The site on this target, a hemerythrin-like domain-containing protein from candidate phyla bacteria, poses a problem of mixed chemistry. Aliphatic side chains and prolines lie beside a glycine-rich loop that offers mostly backbone, with charged residues around the margins. A binder has to cover the nonpolar surface while making up for any water it strips from the polar groups.

Target sequence: MHSPTQVLIEEHRVILRALDTLERGAGRLKGSGGLPAGWWEELVEWLRAFADRNHHAKEEQLLFPAMVKHGVPQEGGPIAVMLEEHVQGRALIAAMAAGEPAHRAAKARQYVELLRQHIDKENGILFPLADAVLDDQAVRTLSREFAAVEAEQGKTASIAWAEAAVERLIAALGGAR

Starting minibinder, 63 residues: SLTPEERKEGAERAAQNLMDGMRDIVKMIRSAKDMSREELRKEFLRKLKEGSEILFREMRKLQ

Structure prediction before any mutation:
Amino acid sequence: MHSPTQVLIEEHRVILRALDTLERGAGRLKGSGGLPAGWWEELVEWLRAFADRNHHAKEEQLLFPAMVKHGVPQEGGPIAVMLEEHVQGRALIAAMAAGEPAHRAAKARQYVELLRQHIDKENGILFPLADAVLDDQAVRTLSREFAAVEAEQGKTASIAWAEAAVERLIAALGGAR
Amino acid sequence: SLTPEERKEGAERAAQNLMDGMRDIVKMIRSAKDMSREELRKEFLRKLKEGSEILFREMRKLQ
Repeated sequence: MHSPTQVLIEEHRVILRALDTLERGAGRLKGSGGLPAGWWEELVEWLRAFADRNHHAKEEQLLFPAMVKHGVPQEGGPIAVMLEEHVQGRALIAAMAAGEPAHRAAKARQYVELLRQHIDKENGILFPLADAVLDDQAVRTLSREFAAVEAEQGKTASIAWAEAAVERLIAALGGAR
Repeated sequence: SLTPEERKEGAERAAQNLMDGMRDIVKMIRSAKDMSREELRKEFLRKLKEGSEILFREMRKLQ
């Protein structure tokens, strides 16, 4: 049985692999090597589905409100910092989806840097804070609510699907680095 | 008379200072051996609210 913060930490591991993959893909957009047809679009949609609609939705709709209910400030604190970074992340996903290859590559690198630092702050600050302020009843409630959100999202909330999709994208880049 | 860019940079710096301070508080709480869980929870929330008030004052200076 995994706590809500442990579920999110496991999802972070998959997201970090996707960020490494995106960084590799951004390098190919700038050069003459190119990418397989549809590759970039599939990874962008993966970020929207797994990283945003599944992962950040559980944080924004469930975890952070529960923390606020248990005394963490809504504004002027770490929750507000994370929420602003979620907004910036969504804007960068949209920006990397369109435009000239050099522009898309630049936005992707900005997104990778933002999300790596963001994940580090959640793992090192937000989730320990959640573990400290949430009681056992709140944790059990959140676990049920996470399951409900995941059921609504379907297979794109599954770590197994998310890992398999990233593995496919990595394999499609071939053996070259 | 701050420009919009200077206000944005100041806000980002203030937010980063908050997060750095919170990381240090997390480290202290994880190493605490003589406090009950409830005492640790109360102390964490107290320090967080102090930090939030400091950040709020710094953000108002940028207005």

All structures and binding effects here come from a computer model's assessment of the interface, not from measurement.

The binder starts with two helices against the site. On helix 1, Met19 lies against target Pro78, Val81, Lys121 and Ile125, while Arg23 pairs with target Asp120. On helix 2, Phe44, Leu45 and Leu48 cover a patch that includes target Val72, Leu129 and Val133, and Ser52 hydrogen bonds to the loop. Each mutant is made from, and compared with, the current lead, meaning the best design so far.

The binder bearing R23E is predicted to engage the target less tightly than the starting design does. Arg23 on helix 1 forms a salt bridge with target Asp120 and leans on target Ile125; with glutamate there, the model finds no reliable binding mode. The likely reason is that an attractive pair becomes two repelling carboxylates.

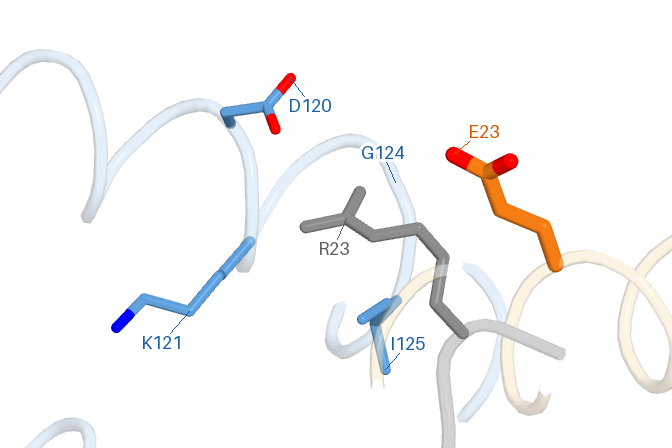
R23E beside target Asp120, Lys121 and Ile125, with the old side chain in gray, the new one in orange and target residues in blue. The close-ups each come from a single predicted structure, whose polar contacts are dashed; the text goes by what most predictions agree on, which may be fewer bonds.

Adding R37Y to the binder should make binding weaker. Arg37 on helix 2 only grazes target Asp131, and the mutant cannot be placed with confidence. So faint a contact explains little, although a positive charge may be useful near this acidic part of the target.

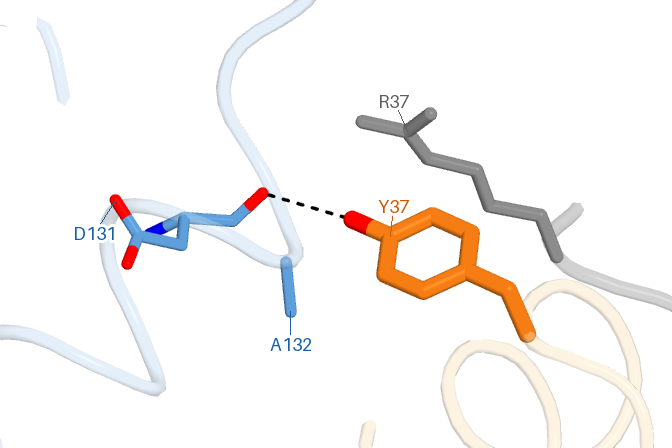
R37Y with target Asp131 and Ala132.

The computed read on R23M with L48R is a probable loss in affinity. Methionine cannot keep the salt bridge to target Asp120, and arginine brings a charge to where Leu48 of helix 2 nestles among target Val72, Pro73, Pro78 and Leu129. No dependable complex emerges, and either mutation could be responsible.

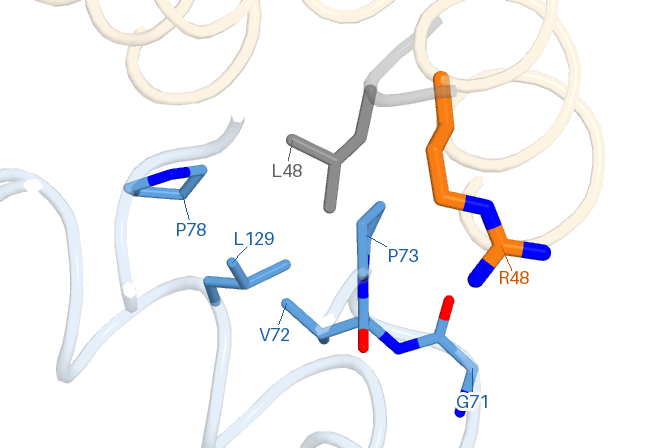
L48R laid onto the earlier design's pose, with target Val72, Pro73, Pro78 and Leu129.

Mutant V26N is predicted to be affinity-lowering. Val26 on helix 1 rests against the ring of target Pro128, whereas the mutant's position is uncertain. An amide is costly to pull out of water, and a proline ring offers it no hydrogen bond in return, which may account for the loss.

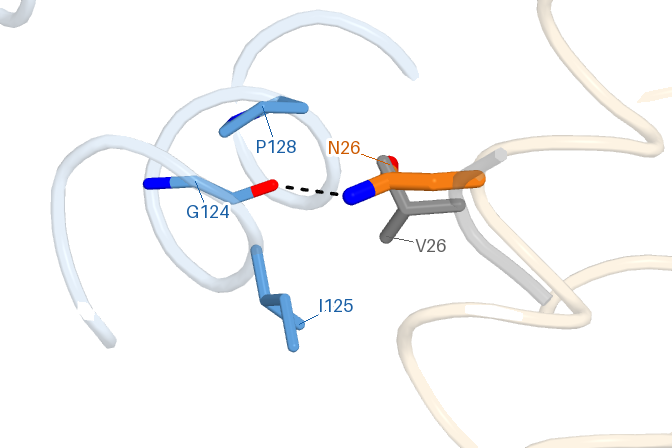
V26N with target Gly124, Ile125 and Pro128.

When V26G goes into the binder, predicted affinity for the target falls. Glycine has no side chain to lay on target Pro128, and the model does not settle on a bound arrangement. The missing nonpolar contact and glycine's tendency to loosen helices are both plausible causes.

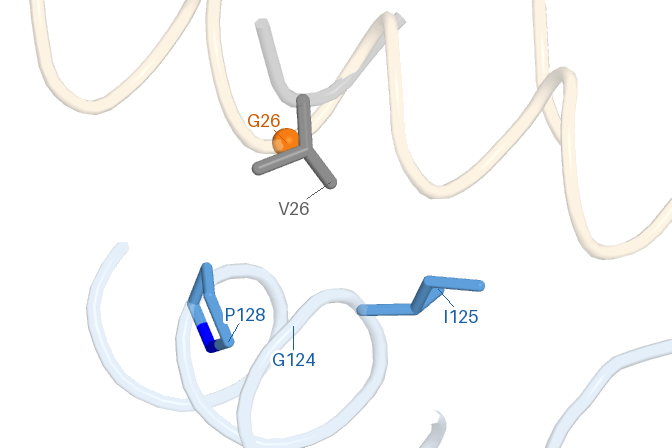
V26G with target Gly124, Ile125 and Pro128.

The binder bearing V26I is expected to hold the target less tightly than the current lead does. Isoleucine keeps the branched, nonpolar character that valine presents to target Pro128, yet it yields no trustworthy complex. This suggests that size and shape matter here as well as hydrophobicity.

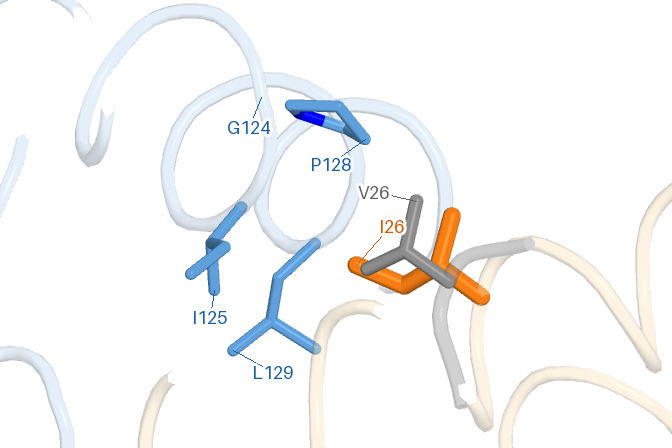
V26I with target Ile125, Pro128 and Leu129.

Adding F44W and S52T together is predicted to weaken binding. On helix 2, Phe44 covers target Leu129 and Ala132, while Ser52 touches target Pro73 and hydrogen bonds to the backbone of target Glu75 and Gly76. Both replacements add bulk and could crowd these contacts, but the mutant's geometry is unresolved and their effects cannot be separated.

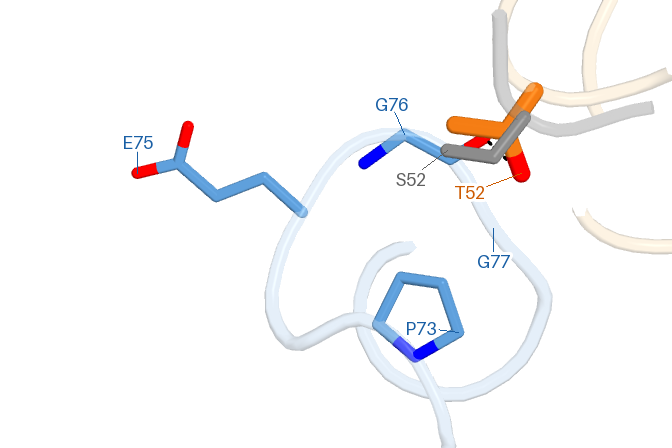
S52T with target Pro73, Glu75, Gly76 and Gly77.

For L45A with L55I, the model points to a probable loss in affinity. Binder Leu45 reaches target Gly71, Val72 and Val133, and Leu55, further along helix 2, lies on target Gly76. Alanine would shorten the reach of the first and isoleucine would reshape the second. Either might matter, and there is no reliable mutant structure to consult.

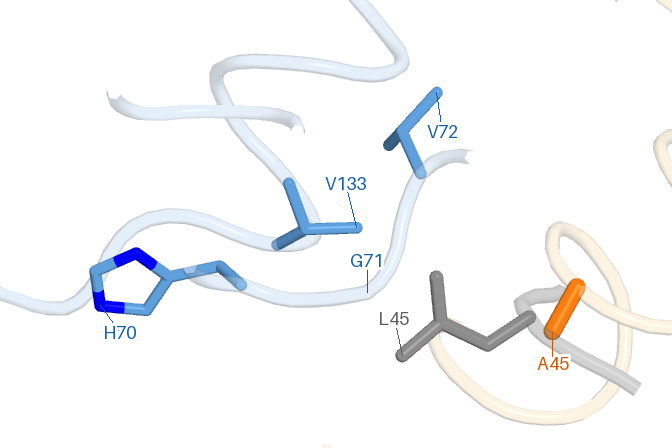
L45A with target Gly71, Val72 and Val133.

Mutant A15T is computed to be affinity-enhancing. Ala15 on helix 1 hardly reaches target Val81, whereas threonine packs against it. The larger side chain probably closes a small gap, with a methyl group that suits a valine partner. This mutant becomes the current lead.

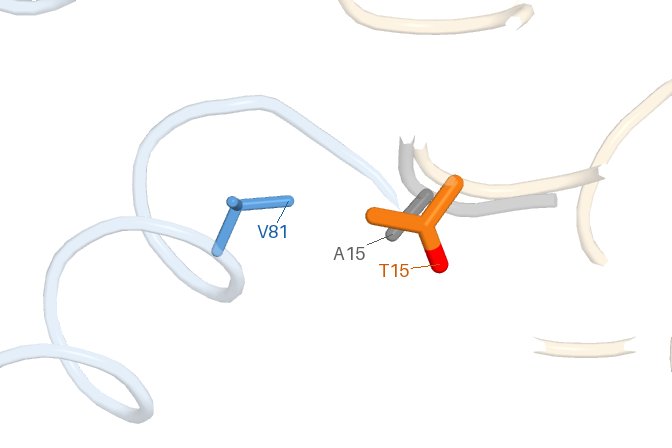
A15T with target Val81.

When M22A goes into this lead, predicted affinity falls sharply. Met22 on helix 1 only brushes target Ile125, yet without it the binder has no well-defined placement. That contact does not explain so large an effect. In this particular design, methionine may fill space that keeps neighboring side chains in position.

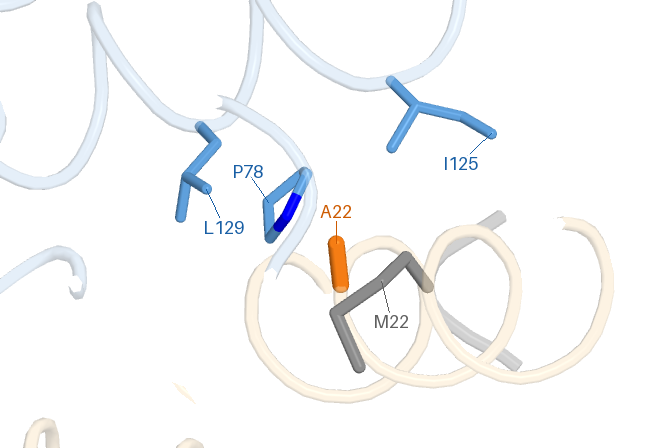
M22A with target Pro78, Ile125 and Leu129.

The binder bearing L18S and S52E is modelled as engaging the target less tightly than the current lead does. In the lead, Leu18 on helix 1 covers target Gly77, and Ser52 hydrogen bonds to the backbone of target Gly76; the mutant gives no convincing complex. Serine offers less nonpolar surface than leucine, and glutamate is larger than serine and lacks its hydrogen bond donor, so either mutation could spoil the fit to the loop.

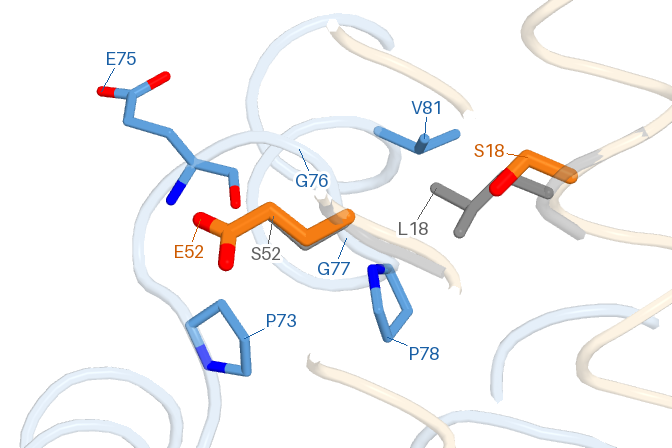
L18S and S52E with target Pro73, Glu75, Gly76, Gly77, Pro78 and Val81.

Adding M19F should make binding weaker, according to the model. Binder Met19 fits among target Pro78, Val81, Lys121 and Ile125, and where phenylalanine would sit is unclear. A rigid ring may be unable to follow a contour that a flexible, unbranched chain can.

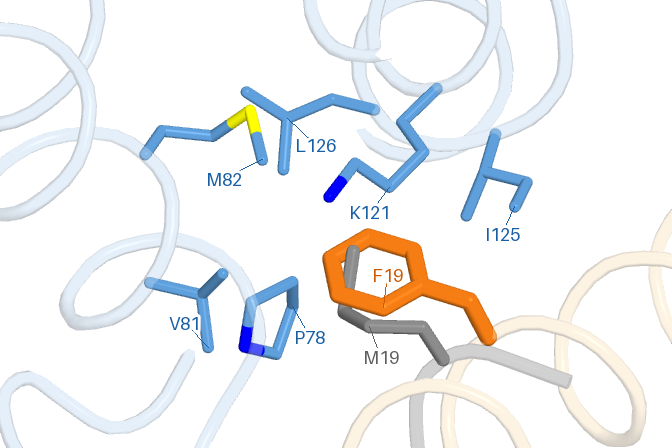
M19F with target Pro78, Val81, Lys121 and Ile125.

The computed read on F56Q is a probable gain in affinity. Phe56 on helix 2 lies against target Glu75 and Gly76, and glutamine keeps only the Gly76 contact. Packing alone does not account for the gain, but an amide may suit this polar stretch of loop better than an aromatic ring does. F56Q joins A15T in the current lead.

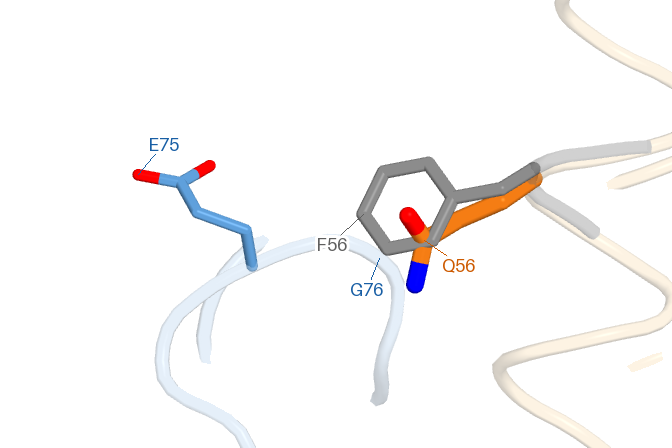
F56Q with target Glu75 and Gly76.

Mutant F44V is predicted to be strongly affinity-enhancing. Where Phe44 presses on target Leu129 and Ala132, valine merely skims those residues and target Val133. Meanwhile, helix 1 changes its contacts: Met22 now meets target Pro78, Ile25 meets target Leu129, and Val26 gains target Ile125. In exchange, Thr15 eases off target Val81, and Met19 leaves target Pro78 and Ile125. One interpretation is that removing the bulky ring lets the middle of helix 1 settle onto the nonpolar patch. F44V is carried forward.

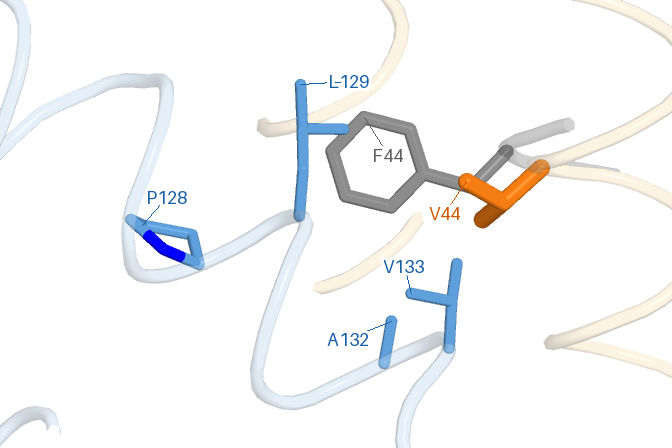
F44V with target Leu129, Ala132 and Val133.

When V26F goes into the new lead, computed affinity drops steeply. Binder Val26 contacts target Ile125, Pro128 and Leu129, and phenylalanine gives up Ile125. Binder Met22 also loses target Pro78, and binder Ile25 and Ile29 lose target Leu129, although Thr15 and Met19 recover their earlier contacts. The ring seems to prop the middle of the helix away, largely reversing the rearrangement that comes with F44V.

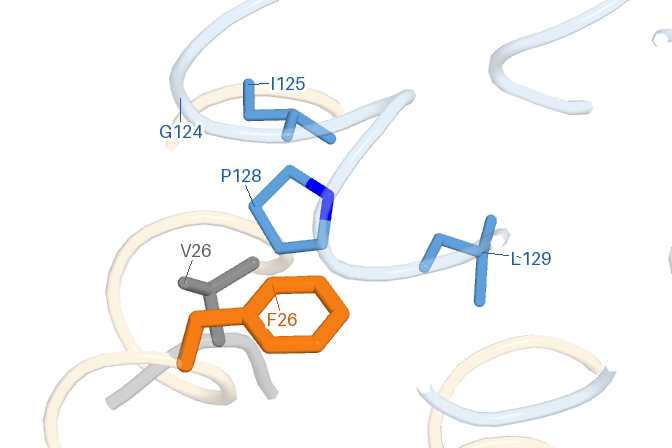
V26F with target Ile125, Pro128 and Leu129.

The binder bearing M19Q is predicted to engage the target about as tightly as the current lead does. In this lead, Met19 rests on target Val81 and Lys121, while glutamine makes only glancing contact with target Lys121 and Ile125. The position may contribute little in this arrangement, so that another flexible chain of similar length is tolerated. The lead keeps methionine.

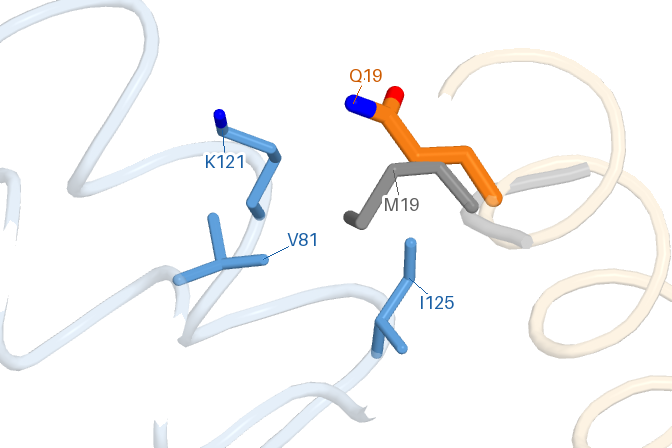
M19Q with target Val81, Lys121 and Ile125.

Adding T15W and M22A together is expected to make binding tighter. Thr15 scarcely reaches target Val81, but tryptophan spreads across target Gly76, Ala80 and Val81. Met22 sits on target Gly77 and Pro78, whereas alanine only grazes target Pro78 and Ile125. Binder Met19 trades target Lys121 for Pro78 and Ile125, and binder Ser52 goes from packing against target Gly76 to hydrogen bonding with its backbone.

A broad indole plausibly suits a surface of small residues, and alanine may leave room for the helix to adjust. Neither mutation can take the credit alone. M22A by itself causes a large predicted loss in the earlier lead, which lacks F56Q and F44V, so its effect appears to depend on its surroundings. Both mutations are kept.

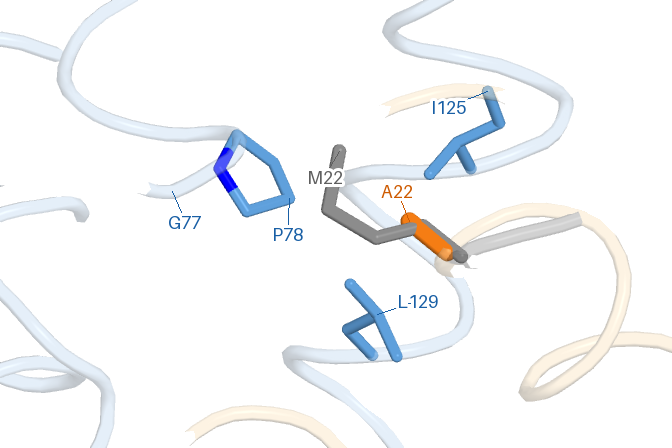
M22A with target Gly77, Pro78, Ile125 and Leu129.

This last mutant is the best design overall and is predicted to bind far better than the start, from which it differs by A15W, M22A, F44V and F56Q.

Final sequence: SLTPEERKEGAERAWQNLMDGARDIVKMIRSAKDMSREELRKEVLRKLKEGSEILQREMRKLQ

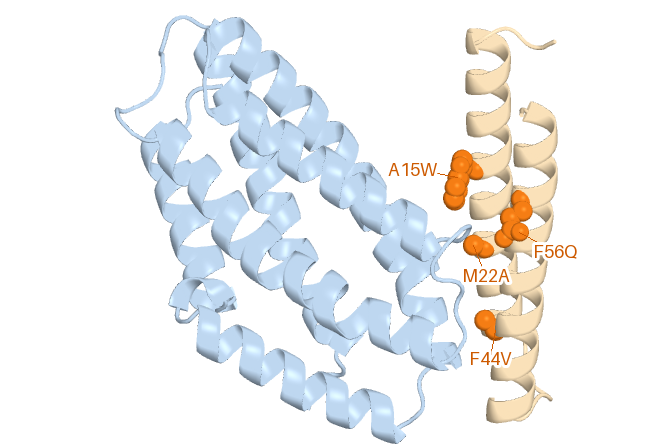
The final complex, with the target in pale blue, the binder in pale orange and side chains that differ from the start as orange spheres.

The predictions favor a binder that covers the target's nonpolar surface with carefully sized side chains. On helix 1, Ile25, Val26 and Ile29 cover the region of target Ile125, Pro128, Leu129 and Ala132, and valine at position 26 is preferred to every smaller, larger or polar replacement tried. On helix 2, Leu45 and Leu48 cover the area around target Val72, while position 44 does much better with valine than with phenylalanine. Near target Val81, position 15 benefits from more reach than alanine gives, with tryptophan favored in the company of Ala22, and position 19 suits a flexible chain.

Along the target's loop, the favored design keeps Leu18 and Leu55 against the glycines, Ser52 for backbone hydrogen bonds, and glutamine at position 56. The evidence for this serine and for the interface leucines comes only from contacts and paired mutations. At the acidic margins the model prefers arginine, with binder Arg23 pairing with target Asp120 and, in the final complex, binder Arg37 reaching target Asp136 and the backbone of Leu134. The predictions argue against removing those charges, placing phenylalanine at positions 19, 26 or 44, or shortening Met22 without regard to the packing around it.